# Editing a minibinder against ribosomal protein bS6

The target is small ribosomal subunit protein bS6 from Candidatus Desantisbacteria: MLRNYECVLVLDVVATDEEKEGIIQKIKEMLIQNQGEIEKVEEWGKRALAYSIKKKNEGNYLWLALKGNPELVKDMESYLKLNERILRHLILTRKVPAKIKIQKVKPKEMSANEQR

The starting binder is a 94-residue helical design: SEEEVEERIEEQRRAFLIWVAGGGEGDTKFRRWLRGLEDILEENDRRSYEALEEMLELARNLRERAEEEGMPEELRRRAERIERAARERIRRQQ

Structure prediction before any mutation:
């Protein structure tokens, strides 16, 4: 049974764009193996941390909306814990699907919302 | 106004998740997020259906966080009331 998740990644600010894209690609691979997908990726940018993490006072935040089977969490936890560029991660089950802004809002929404 | 309400809810949710993921604790910011949602409910426009669904999800996350961190019961109960209010308004629009 597929479930909805959201994931926040706090990346070391020294992580390059290539390293960030590699992390996203690895998560995508795990999703395919778990019959899932990334529904949305949002970059929330560099922000101060409430506490130092591994002697760092800031992090680069990335948010993902995911769909997959429950085994996805195990695979992701294992990977995310081992990646030294990831200072912290948060995976939450989401009972309401992530909002699909582009496909729900702009293609059909543009027509529907403009017609309202 | 409808899009403004949705943006306010999304901003509140994003701020909450940033705070939690960054190791944040404490009742003061949690109370401010609850007050923000209560204010939006008071301004609620029935035409903001998507805003109500996002509010419901954020209120649920706030309640679950309050339980996990052992926050004062009043904060959990406030989040529960917001959840119920949002769910009831969604039902009335159906």
């Amino acid at each position: 049974m597929l479930r909805n998740y959201e994931c926040v990644l706090v990346l070391d600010v020294v992580a390059t764009d290539e390293e960030k894209e590699g992390i996203i690609q690895k998560i995508k691979e795990m999703l395919i193996q778990n019959q899932g997908e990334i529904e949305k990726v949002e970059e929330w940018g560099k922000r101060a941390l409430a506490y130092s993490i591994k002697k760092k006072n800031e992090g680069n935040y990335l948010w993902l909306a995911l769909k997959g089977n429950p085994e996805l969490v195990k695979d992701m936890e294992s990977y995310l814990k081992l990646n030294e560029r990831i200072l912290r991660h948060l995976i939450l089950t989401r009972k309401v699907p992530a909002k699909i802004k582009i496909q729900k809002v702009k293609p059909k929404e543009m027509s529907a919302n403009e017609q309202r | 106004s409808e899009e403004e309400v949705e943006e306010r809810i999304e901003e509140q949710r994003r701020a909450f998740l940033i705070w939690v993921a960054g190791g944040g604790e404490g009742d003061t910011k949690f109370r401010r997020w609850l007050r923000g949602l209560e204010d939006i409910l008071e301004e609620n426009d029935r035409r903001s259906y998507e805003a109500l669904e996002e509010m419901l999800e954020l209120a649920r996350n706030l309640r679950e966080r309050a339980e996990e961190e052992g926050m004062p019961e009043e904060l959990r109960r406030r989040a529960e009331r917001i959840e119920r209010a949002a769910r009831e308004r969604i039902r009335r629009q159906q």

The site is a face of the target's β-sheet, including Val8, Trp44, Tyr61, Leu90 and Leu92. Around it lie Glu6, Arg47, Arg88, the Ala50 loop and a basic stretch from Arg94 to Lys99. The binder initially approaches with helices 1 and 3.

All structures and binding outcomes here are computer predictions, not measurements. Each variant is built on, and compared with, the best design so far, called the incumbent.

## I9L, G24E and N61L

This variant comes out ahead in the prediction and becomes the incumbent. Binder Gly24 only grazed target Ala50, whereas Glu24 forms a backbone hydrogen bond with Ala48. On helix 3, Leu61 brushes target Leu92, while position 9 stays clear of the target. The pose shifts, pairing binder Arg65 with target Glu77 and binder Glu74 with target Tyr51. No single edit can take the credit.

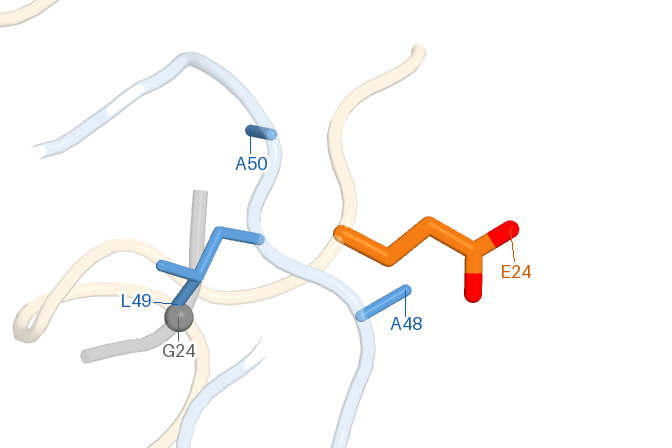
G24E near target Ala48 and Ala50, with the old side chain gray, the new one orange and target residues blue. In every panel, a dashed line is a polar contact in that particular model; some don't hold up in repeat predictions, and the text doesn't count them.

## E6Q, E25D and N44Q

Predicted affinity decreases. Neutral Gln6 cannot keep binder Glu6's salt bridge to target Lys99. In the binder's loops, Asp25 gives up a light touch on target Ala50, and position 44 remains out of contact. The pose also moves, breaking binder Glu53's bridge to target Lys95, so the cause is ambiguous.

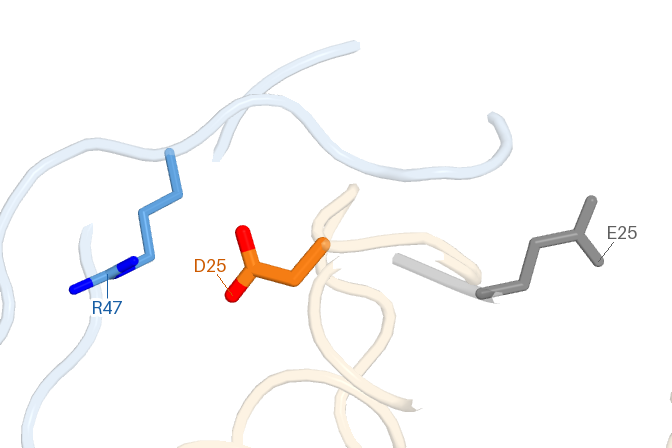
E25D with target Arg47.

## E69D

The variant falls far behind in the prediction. Binder Glu69, on helix 3, forms a salt bridge with target Arg88, but with Asp69 no reliable pose emerges. Aspartate keeps the charge and is one methylene shorter, so reach may be the problem.

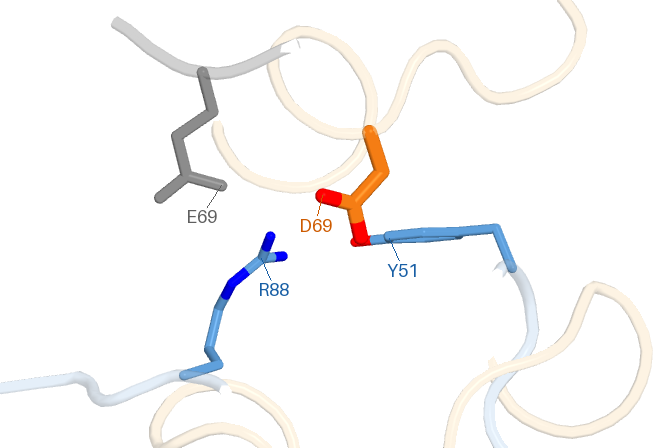
E69D with target Tyr51 and Arg88.

## R78I

Here predicted affinity decreases, and the binder's placement becomes uncertain. Its Arg78, on helix 4, only skims target Ala50, so the contacts do not explain the loss.

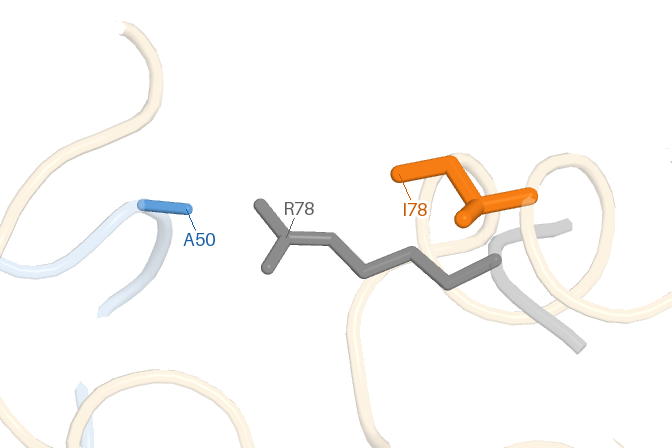
R78I with target Ala50.

## G22S

Predicted affinity increases, and Ser22 is carried forward. Like glycine, it makes a backbone hydrogen bond from the end of helix 1 to target Ala50. The pose shifts: binder Ala21 and Glu57 gain hydrogen bonds to target Arg88 and Lys95, while the bonds from binder Gly23 and Glu24 disappear. Serine's more restricted backbone may favor this seating.

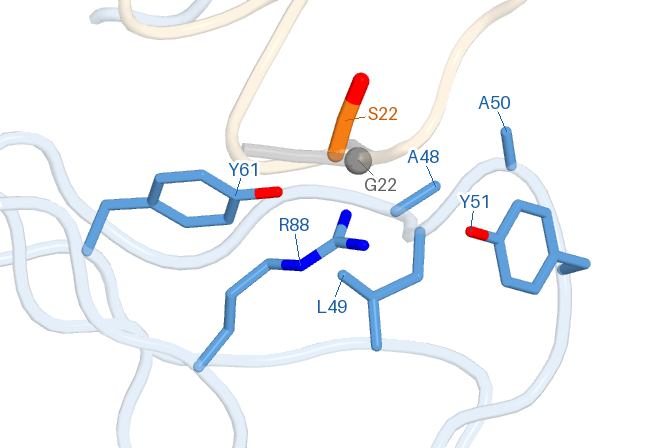
G22S among target Ala50, Tyr61 and Arg88.

## E10Q, R14V and I18Y

The result is a large decrease in predicted affinity, with no dependable pose. All three edits hit helix 1, where Glu10 pairs with target Arg94, Arg14 rests on Trp44, and Ile18 lies against Trp44 and Arg47. Lost charge or tyrosine's bulk could be responsible.

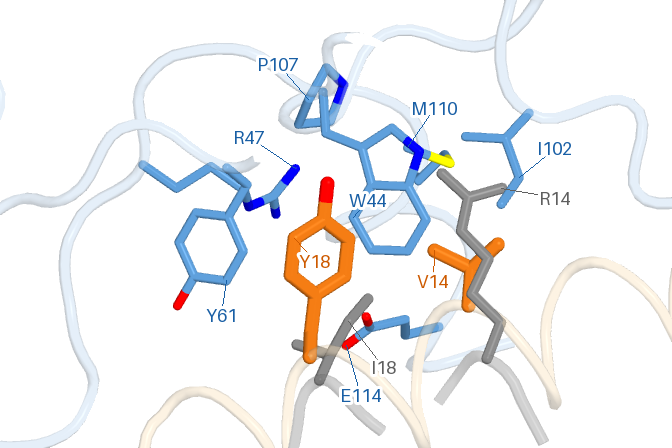
I18Y and R14V near target Trp44, Arg47 and Tyr61.

## V20W

Predicted affinity is essentially unchanged, so the incumbent stays. Binder Val20 sits against target Leu90, and its backbone bonds to Arg88. Trp20 spreads across Leu90 and Leu92, but that bond and binder Glu6's salt bridge are gone. There seems to be room for a large hydrophobe, without net benefit.

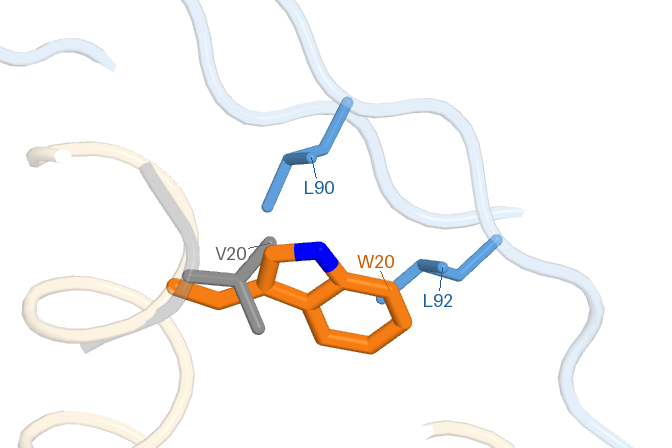
V20W with target Leu90 and Leu92.

## E6K, A21P and E50I

This combination comes out far behind in the prediction and has no trustworthy pose. Binder Lys6 would face target Lys99 with like charge, and Ile50 replaces a glutamate lying against target Val96. Proline could distort helix 1 where Ala21 nestles against target Tyr61 and Leu90. None of these effects is isolated.

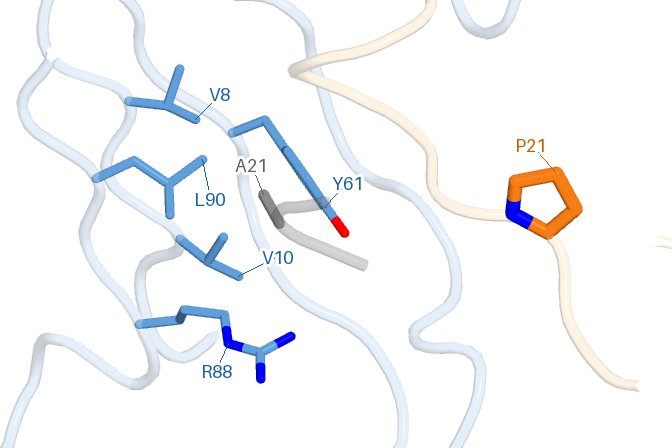
A21P among target Val8, Tyr61, Arg88 and Leu90.

## E10G, E11D and R13Q

Predicted affinity decreases sharply, and the model cannot place the binder with confidence. The edits remove the charges pairing binder Glu10 with target Arg94 and binder Arg13 with target Glu6. Binder Glu11 has no lasting contact to lose, though glycine and aspartate could both weaken the helix.

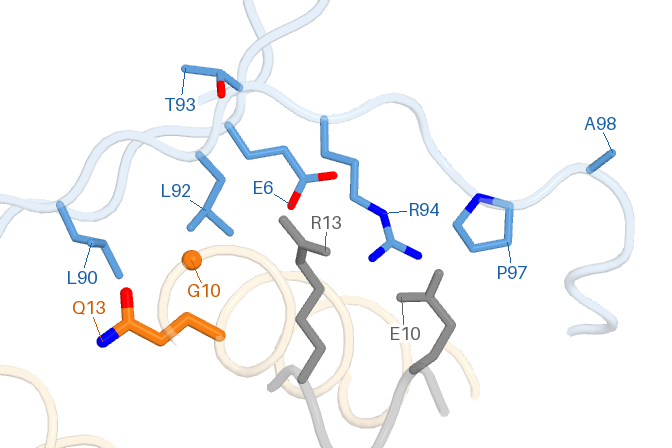
R13Q and E10G near target Glu6 and Arg94.

## R14A

The variant comes out about level in the prediction and is not kept. Binder Ala14 still touches target Trp44, suggesting that arginine's long, charged side chain is dispensable here.

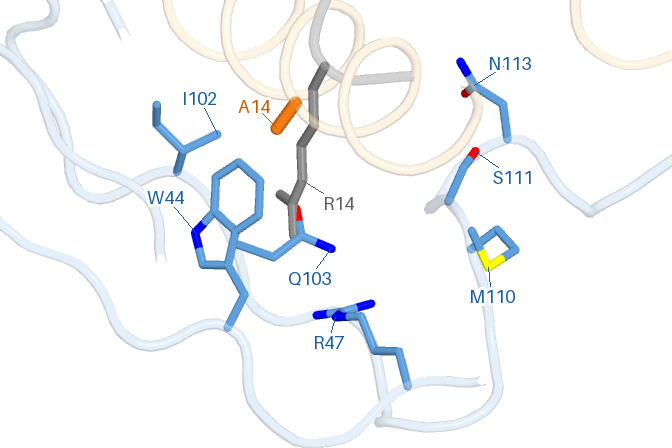
R14A with target Trp44 and Arg47.

## E10L, V20D and E54M

The prediction puts this variant far behind, without a credible pose. Binder Leu10 cannot form the salt bridge to target Arg94, and Asp20 would press a charge against hydrophobic Leu90. Met54 replaces a helix 3 glutamate that touches target Val96. The first two are plausible culprits, but neither is tested alone.

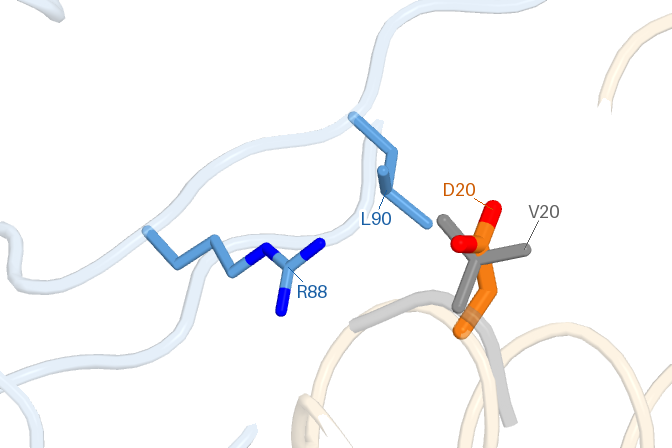
V20D with target Arg88 and Leu90.

## E6Q, E7D and V20A

Predicted affinity decreases. Binder Gln6 loses hold of target Lys99, although Asp7 finds a salt bridge with Lys106 where Glu7 only grazed Lys101. Ala20 scarcely reaches target Arg88 and Leu90. Since V20W loses the Lys99 bridge without net cost, thinner packing at position 20 may contribute.

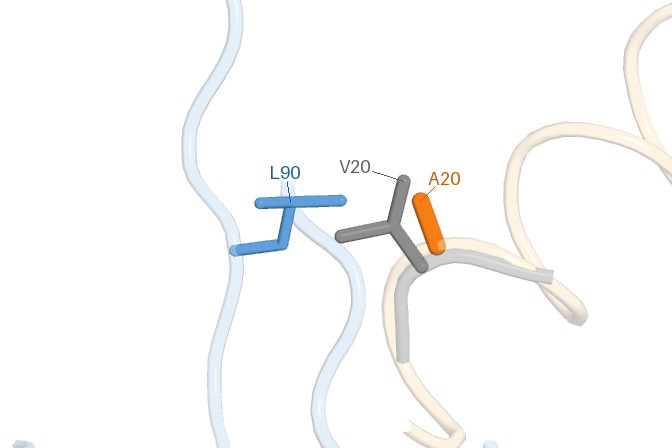
V20A with target Leu90.

## R13D

This edit comes out far behind in the prediction, leaving no reliable pose. Binder Arg13 lies against target Glu6 and Arg94, forming a salt bridge with the former. Aspartate would be too short for that packing and would repel Glu6, which apparently outweighs any relief of repulsion from Arg94.

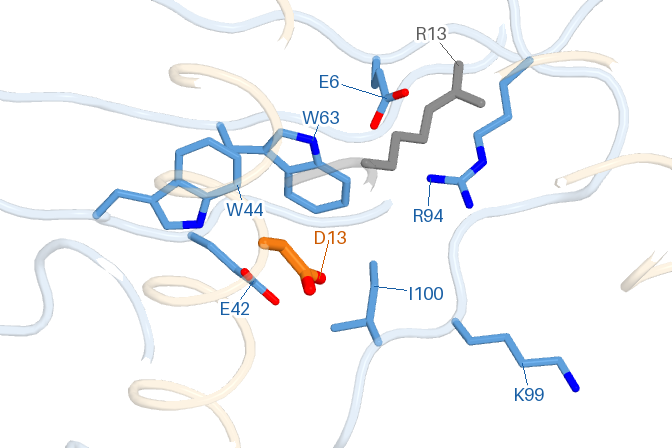
R13D near target Glu6 and Arg94.

## A21D

Predicted affinity decreases steeply, and the pose is unresolved. Binder Ala21 tucks its methyl against target Tyr61 and Leu90. A carboxylate there would probably be crowded and stripped of water, despite the nearby Arg88.

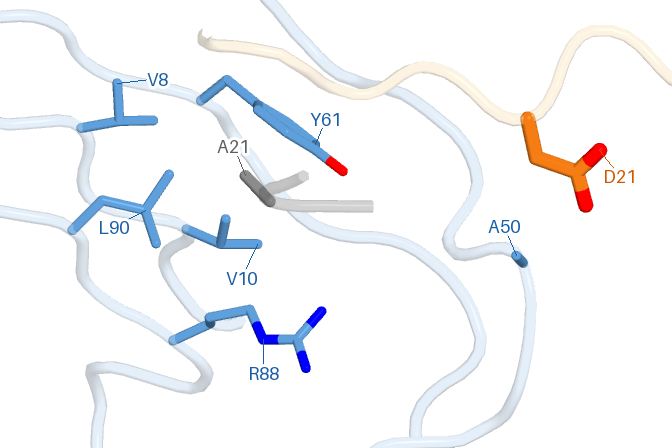
A21D among target Val8, Tyr61, Arg88 and Leu90.

## E10I, R14L and E54W

The variant lands far behind in the prediction, with no convincing placement. Hydrophobes replace the binder residues facing target Arg94, Trp44 and Val96, respectively. Every variant lacking Glu10 has fared this badly, which points to its salt bridge, but each carries other edits too.

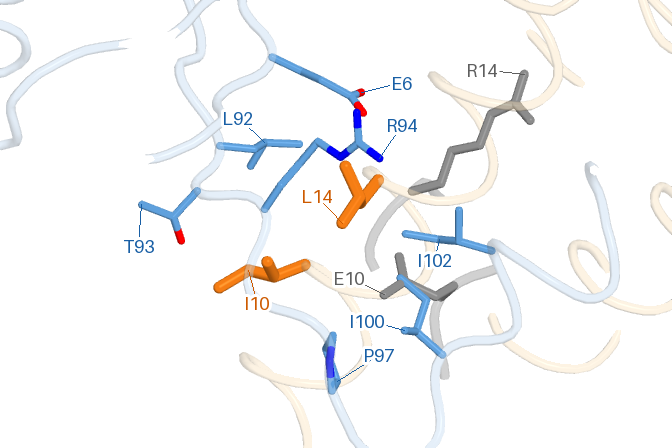
R14L and E10I, with target Glu6, Arg94 and Ile102.

## L17F

A large decrease in predicted affinity follows. Binder Leu17 sits among target Glu6, Val8, Trp44 and Leu92, and Phe17 trades Trp44 for Leu90. Binder Glu6 and Glu57 also lose their bonds to target Lys99 and Lys95. The rigid ring may fit this central spot poorly and disturb the edges.

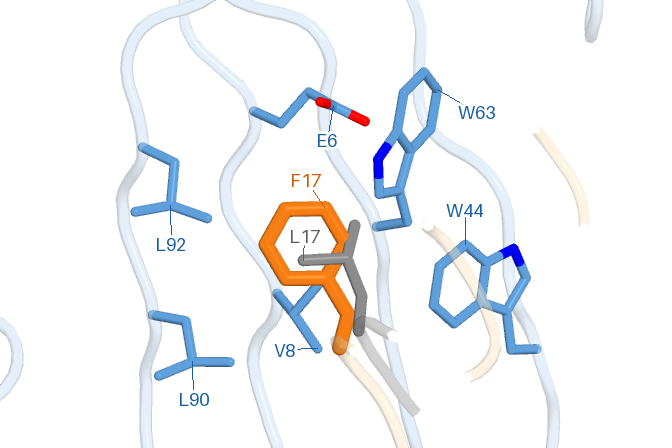
L17F among target Val8, Trp44, Leu90 and Leu92.

## I18Q

The variant comes out ahead in the prediction and takes over as incumbent. Binder Gln18 keeps isoleucine's packing on target Trp44 and Arg47 and adds Tyr61, while binder Arg14 reaches target Trp63. Glutamine may suit this partly polar spot because its methylenes can pack while its amide stays near water or arginine.

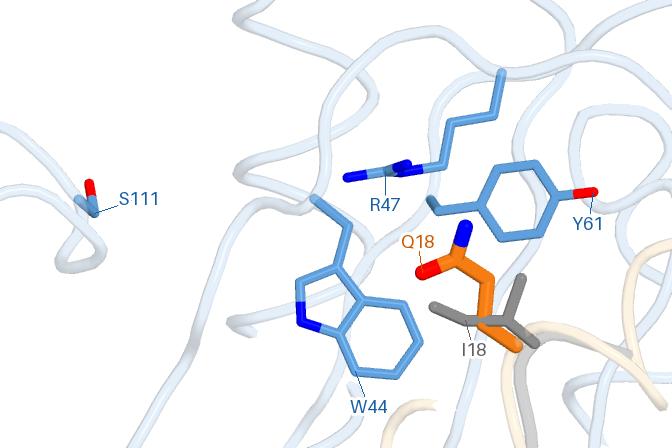
I18Q with target Trp44, Arg47 and Tyr61.

## L9I, E50R and E57D

Predicted affinity increases, and all three edits are kept. Binder position 9 returns to isoleucine, still away from the target. Glu50 touched target Val96, whereas Arg50 hydrogen-bonds to the Pro97 backbone and lies along Lys99, despite the positive charges nearby. Binder Asp57 keeps the bond to the Lys95 backbone but leaves Arg94. Binder Gln18 also gains a hydrogen bond to target Arg47. The edits' separate contributions are unknown.

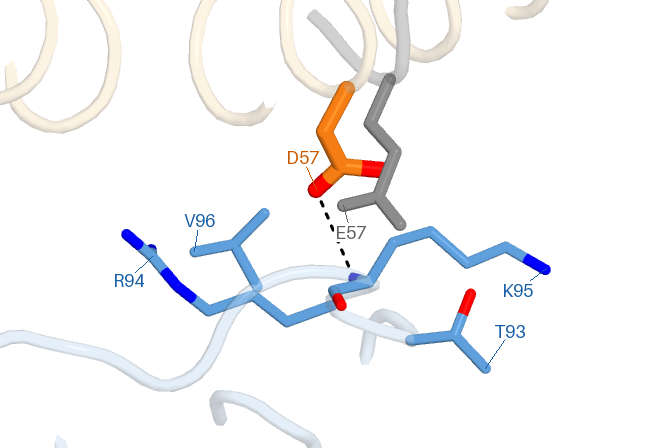
E57D with target Arg94 and Lys95.

## The final design

That last variant is the best overall, far ahead of the start in the prediction and with a confidently modelled interface. Its net edits are I18Q, G22S, G24E, E50R, E57D and N61L.

Final sequence: SEEEVEERIEEQRRAFLQWVASGEEGDTKFRRWLRGLEDILEENDRRSYRALEEMLDLARLLRERAEEEGMPEELRRRAERIERAARERIRRQQ

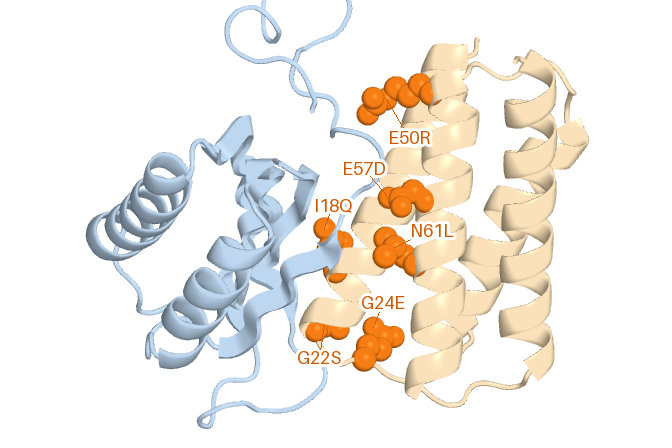
The final complex, with the target pale blue, the binder pale orange and the changed side chains as orange spheres.

## What this target wants

The predictions favor a closely fitted helix 1 across the sheet. Binder position 17 prefers leucine to phenylalanine, position 21 suits a small nonpolar residue, and position 20 takes valine or tryptophan against target Leu90. Glutamine at 18 and serine at 22 each help on their own, while position 14 tolerates alanine.

Around that core, they favor binder Arg13 opposite target Glu6 and, less certainly, binder Glu10 and Glu6 opposite target Arg94 and Lys99. On helix 3, Arg50, Asp57 and Arg60 bond to the backbone of the target's basic loop and adjoining strand, and Leu61 covers target Leu92.

The edits to avoid are aspartate at binder position 13 or 21, phenylalanine at 17 and, probably, any loss of Glu10. E69D and R78I are also disfavored when tried, although neither position is among the final contacts.